A tryptophan on a strand of the target, the catalytic domain-containing L,D-TPase protein from an unclassified Dietzia, is the landmark of this site. The starting design, an 88-residue minibinder, set both a short strand and a helix against it. Every structure and binding effect described here was a computed prediction rather than a measurement.

The target sequence, possibly one domain of the protein: MDGKRAWMVDAGRVTYGPVPVTTGKPGYETTRGTHHVLRHVRHDHSRLFDSPMPYSTYFTVGGMAFHQGRLDEPSHGCVHLGRHAAAHFFDHLRVGDEVVAF

The starting binder: MEVIIPPPKPKNISDEEWADLGIILANMERKSLKKAEENPEEAKKIEEEYFNEFLEKAKKLLSPEELEEAKKLVEKGKEFLKEAKESR

The binder's N-terminal strand formed backbone hydrogen bonds with target W7 on one side and target E98, V100 and F102 on the other. Its first helix ran across the same surface, and its third helix reached target R32 and G33. Each variant was compared with the parent sequence, meaning the best design up to that point.

I4F changed a binder strand residue that touched target W7 and V9 and shared a backbone hydrogen bond with W7. As I read the prediction, it was a loss for binding. The variant could not be placed reliably on the target. Isoleucine is branched at the beta carbon and well suited to strands, and a rigid ring may have fitted this space less well.

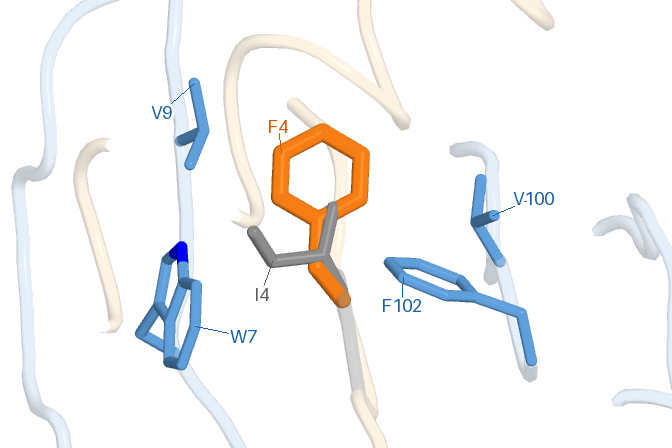
I4F near target W7, V9, V100 and F102, with the old side chain in gray, the new one in orange and target residues in blue. Throughout, dashed lines are the polar contacts of just the one model drawn; the description keeps to bonds found in a majority of the models.

A19Q replaced a small residue in the binder's first helix that rested against target W7. In its presence, predicted binding appeared diminished. No dependable complex emerged. The alanine probably let the helix sit close to the indole ring, leaving little room for a longer, polar side chain.

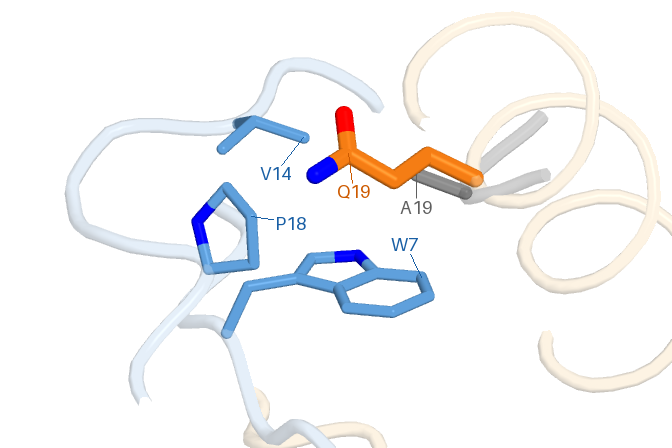
A19Q with target W7, V14 and P18.

F80E put an acid in the binder's third helix, where phenylalanine had leaned on target R32 and G33. With F80E, the modelled association seemed to hold. The glutamate formed a salt bridge with R32, which may have offset the lost ring contacts. With no clear advantage, the substitution was not carried forward.

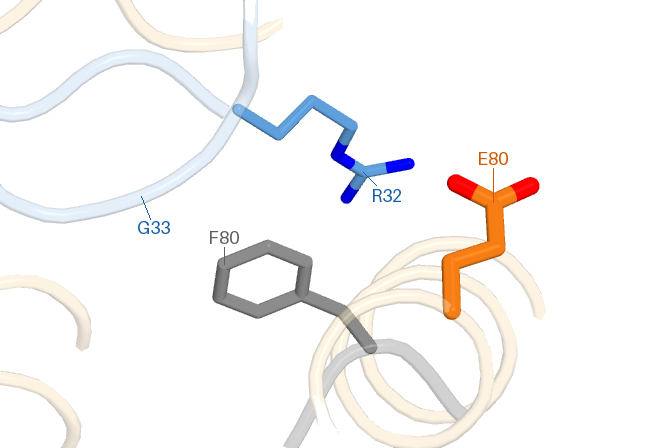
F80E beside target R32 and G33.

V3Y enlarged a binder strand residue that sat against target F66, F89 and L93, its backbone bonded to target E98 and V100. It made predicted binding weaker, and the binder's position became uncertain. This hydrophobic pocket likely had space for valine but not for a large ring with a hydroxyl group.

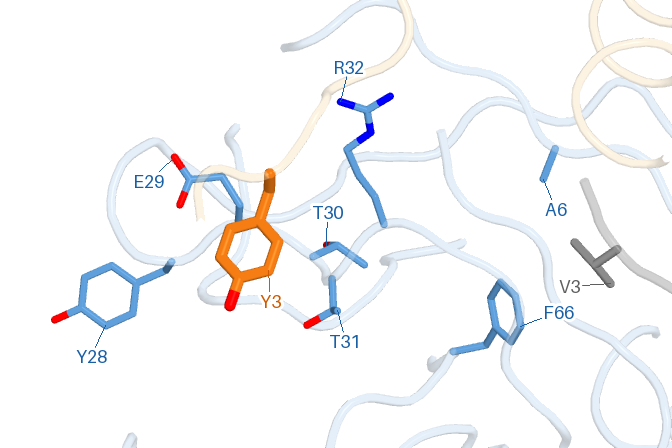
V3Y laid onto the parent's pose, with target residues including A6, R32 and F66.

R30N removed an arginine in the binder's first helix that lay along target E98 and formed a salt bridge with it. I took the computed result as a loss for binding. There was no trustworthy arrangement to inspect, but asparagine is short and neutral and could not have reproduced that charge pair.

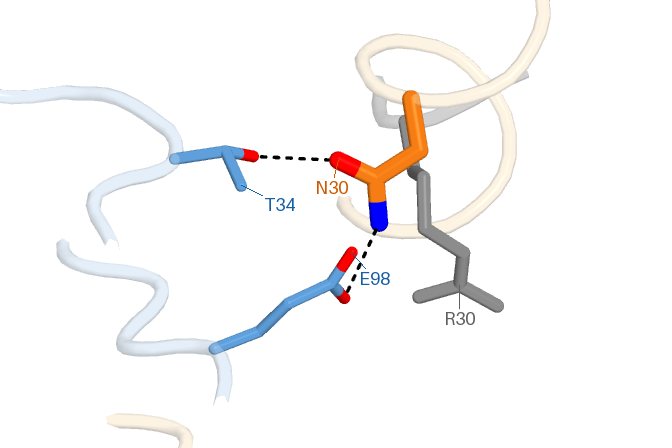
R30N with target T34 and E98.

E29D shortened the neighboring binder residue, which touched target G33. With aspartate present, modelled binding appeared diminished, and the complex was poorly defined. Since the charge was unchanged, reach or aspartate's lower helix propensity may have mattered. The original contact alone did not explain the result.

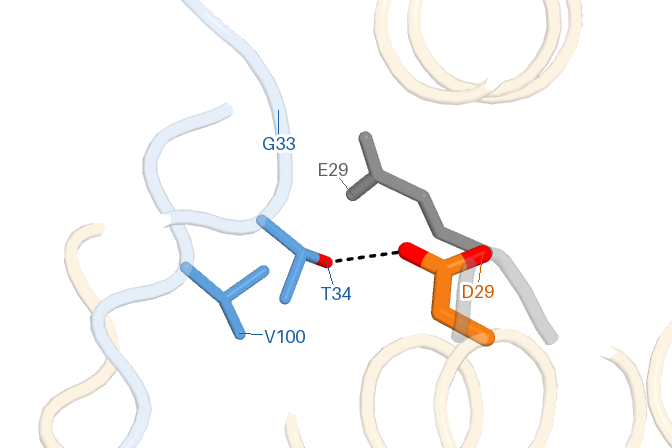
E29D near target G33, T34 and V100.

R30Y offered an aromatic ring in place of the binder arginine paired with target E98. The predicted association seemed to deteriorate, with no well-supported placement of the binder. Tyrosine and asparagine differ greatly in size but both lack a positive charge, which pointed to the salt bridge as the common loss.

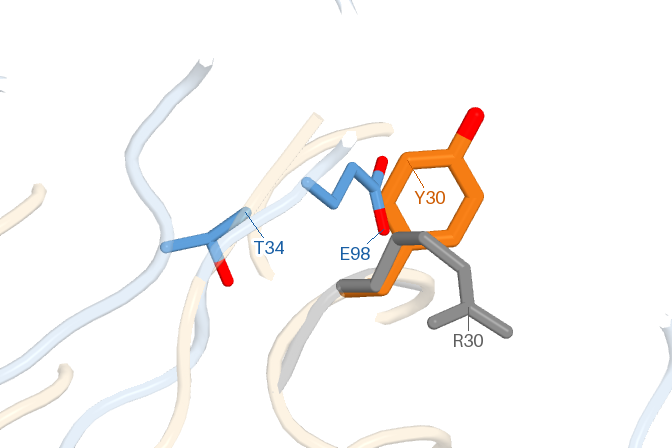
R30Y laid onto the parent's pose, with target T34 and E98.

I5K introduced a charge into the binder strand, where isoleucine contacted target F66 and V79 and made backbone hydrogen bonds to target V100 and F102. It made computed binding weaker. The variant found no convincing position, plausibly because burying a lysine among these nonpolar residues would cost it its water without supplying a counter-charge.

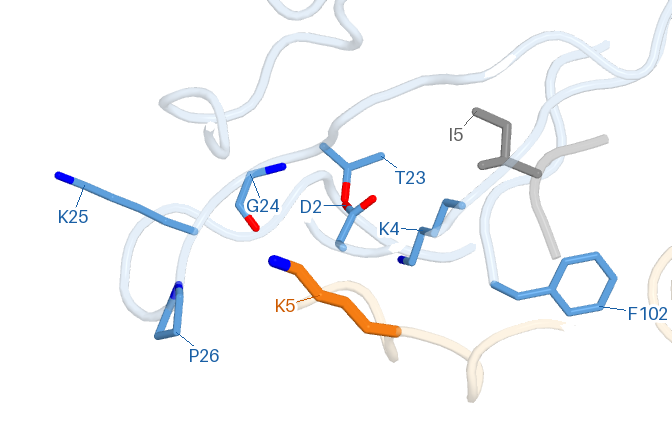
I5K laid onto the parent's pose, with target residues including D2, K4, T23 and F102.

G22M added a side chain to the binder's first helix, where glycine only grazed target F102. As I saw it, this was a large predicted gain for binding. The methionine settled against the F102 ring. It probably filled a gap with a flexible, nonpolar chain, and replacing glycine may also have steadied the helix. This variant became the parent sequence.

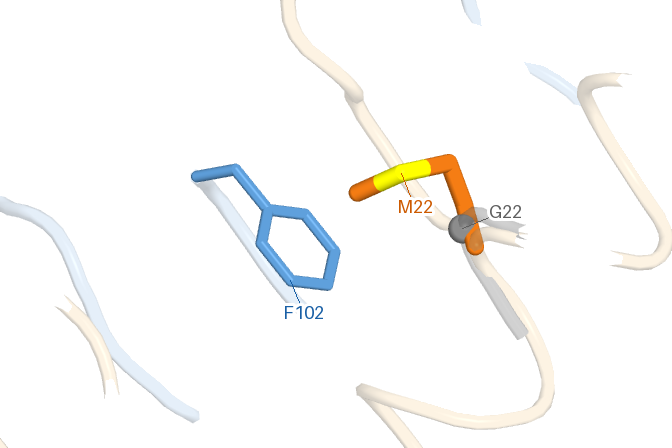
G22M next to target F102.

I4T, made on the G22M parent, altered the binder isoleucine that lay against target W7 and V9. In its presence, predicted binding appeared greatly diminished, and no reliable complex was obtained. Threonine keeps the beta branch but is smaller and more polar. Taken with I4F, this suggested that neither branching nor hydrophobicity was enough by itself.

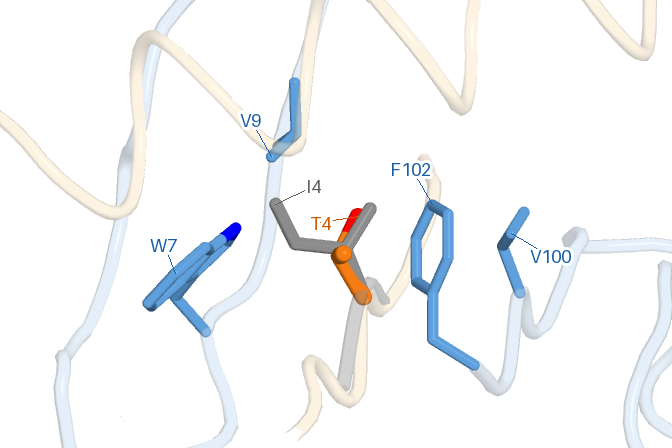
I4T among target W7, V9, V100 and F102.

E2N neutralized a residue in the binder's N-terminal loop. The glutamate had touched target V9 and E98 and shared a backbone hydrogen bond with V9, but its charge lay close to that of E98. With E2N, the modelled association seemed to improve. The asparagine kept the backbone bond to V9, added hydrogen bonds to the E98 backbone and touched target D97. Binder M1 shifted from target M8, D10 and D97 toward V100, and binder V3 gained contact with target V99. Relief of charge repulsion and better backbone pairing were the likely causes. G22M+E2N became the parent sequence.

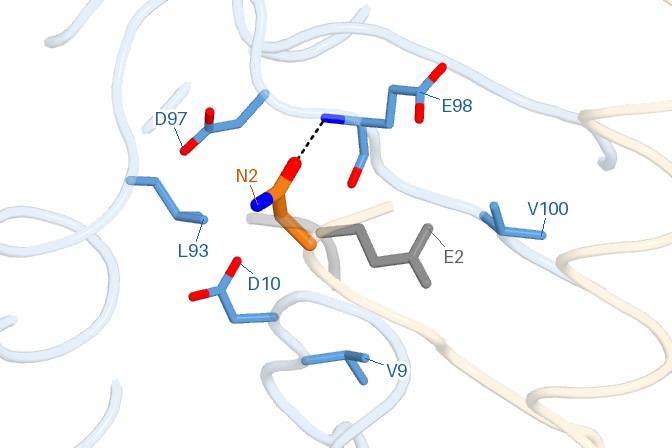
E2N with target V9, D10, L93, D97, E98 and V100.

I23N placed an amide in the binder's first helix, where isoleucine now contacted target V9 and G12. It made predicted binding much weaker, leaving the binding mode unresolved. Asparagine presumably covered this nonpolar patch poorly, and it is also a weak helix former.

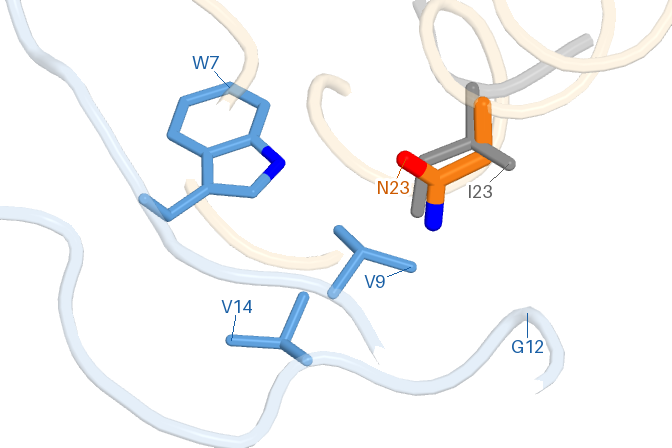
I23N near target W7, V9, G12 and V14.

I4Y changed the binder strand residue that, in this parent, touched target W7 and paired with its backbone. I read the computed outcome as a large loss for binding. The binder again had no credible placement. With phenylalanine, threonine and tyrosine all faring worse, the position seemed to need isoleucine's combination of moderate size, branching and nonpolar character.

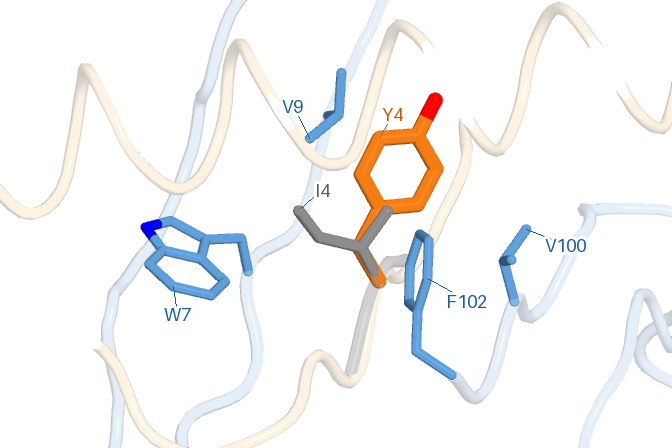
I4Y among target W7, V9, V100 and F102.

A26L enlarged a residue of the binder's first helix that nestled against target V100 and F102. In the presence of A26L, modelled binding appeared sharply diminished. Despite its size, the leucine made only marginal contact with V100. Binder M1 moved away from target E98 and V100, back to M8, D10 and D97, and binder N2 lost target D97. The extra bulk may have disturbed a close fit that alanine allowed.

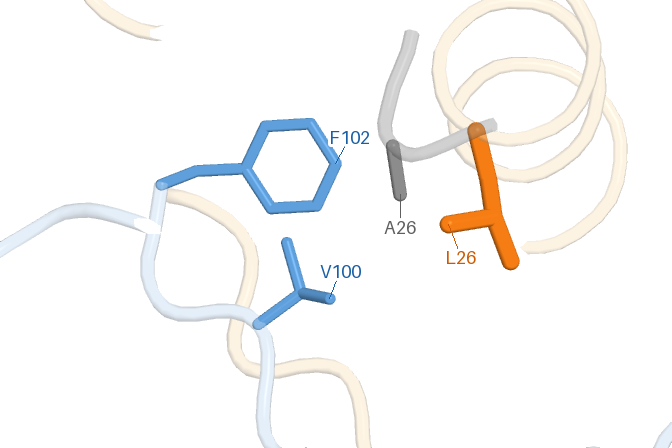
A26L with target V100 and F102.

M22L exchanged the binder methionine lying on target F102 for another hydrophobic residue. The predicted association seemed to deteriorate badly, and the complex could not be modelled with any certainty. Leucine also favors helices, so helix stability alone was unlikely to explain methionine's advantage over glycine. The unbranched chain probably adapted to the ring in a way that leucine could not.

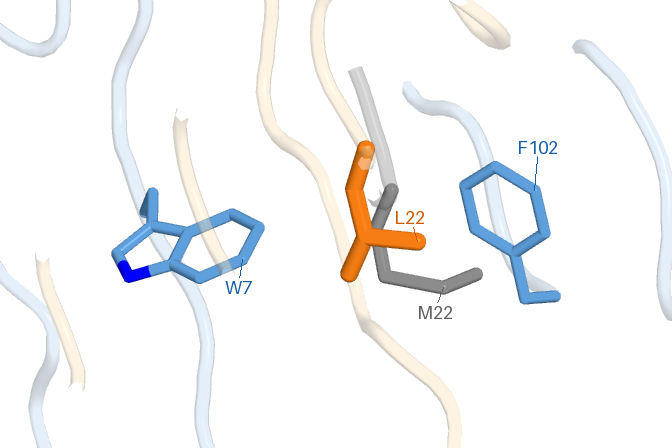
M22L near target W7 and F102.

D15Q took the charge from a residue early in the binder's first helix that formed a salt bridge with target R5 and touched target P18. It made computed binding weaker. The glutamine kept P18 and reached target W7, but the bridge was gone. Binder W18 also lost its contact with W7, and binder E29 traded a salt bridge to target R32 for contact with G33. The new contacts apparently did not compensate for the lost charge pairs.

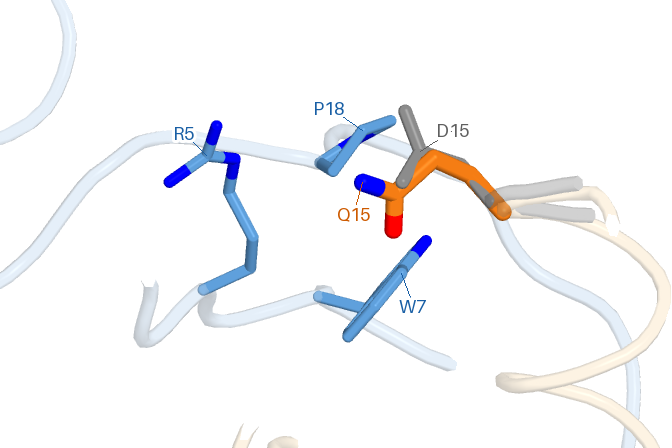
D15Q with target R5, W7 and P18.

I23V trimmed the binder isoleucine that spanned target V9 and G12. To my eye, the prediction showed a loss for binding. Valine retained V9 but no longer reached G12, although binder I4 picked up target V9 and binder R30 picked up target V100. The penalty was milder than with asparagine, suggesting that nonpolar character mattered here and that length added to it.

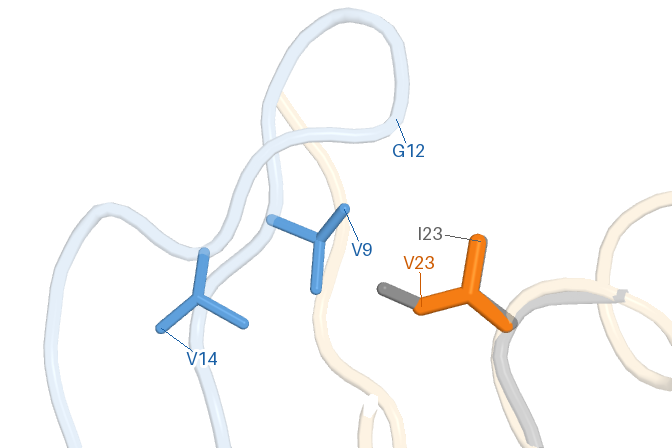
I23V near target V9, G12 and V14.

The best design was G22M+E2N, with a confidently modelled interface and predicted binding far better than that of the starting binder.

Its sequence: MNVIIPPPKPKNISDEEWADLMIILANMERKSLKKAEENPEEAKKIEEEYFNEFLEKAKKLLSPEELEEAKKLVEKGKEFLKEAKESR

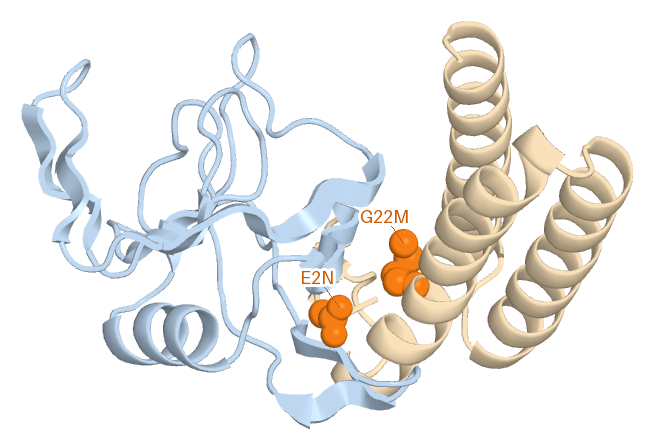
The whole final complex, with the target in pale blue, the binder in pale orange and side chains that differ from the start as orange spheres.

The predictions favored a binder strand that paired with the backbone of target W7, V9, E98, V100 and F102 and carried branched, nonpolar side chains. Binder V3 faced target F66, F89, L93 and V99, binder I4 faced W7, and binder I5 faced F66, V79 and A101. Rings at positions 3 and 4, threonine at 4 and lysine at 5 were all disfavored. At binder position 2, a neutral amide suited the neighborhood of target E98 better than an acid.

Along the first helix, the predictions favored closely matched sizes: alanine at 19 against target W7, alanine at 26 against V100 and F102, flexible methionine at 22 on F102, and isoleucine at 23 across V9 and G12. Enlarging the alanines, branching the methionine or shrinking the isoleucine lowered predicted binding.

Around this core, the predictions favored keeping binder D15 opposite target R5, binder R30 opposite target E98, and the full length of binder E29 near target R32. Only binder position 80, which accepted either a ring or an acid beside R32, showed tolerance for the substitution tried.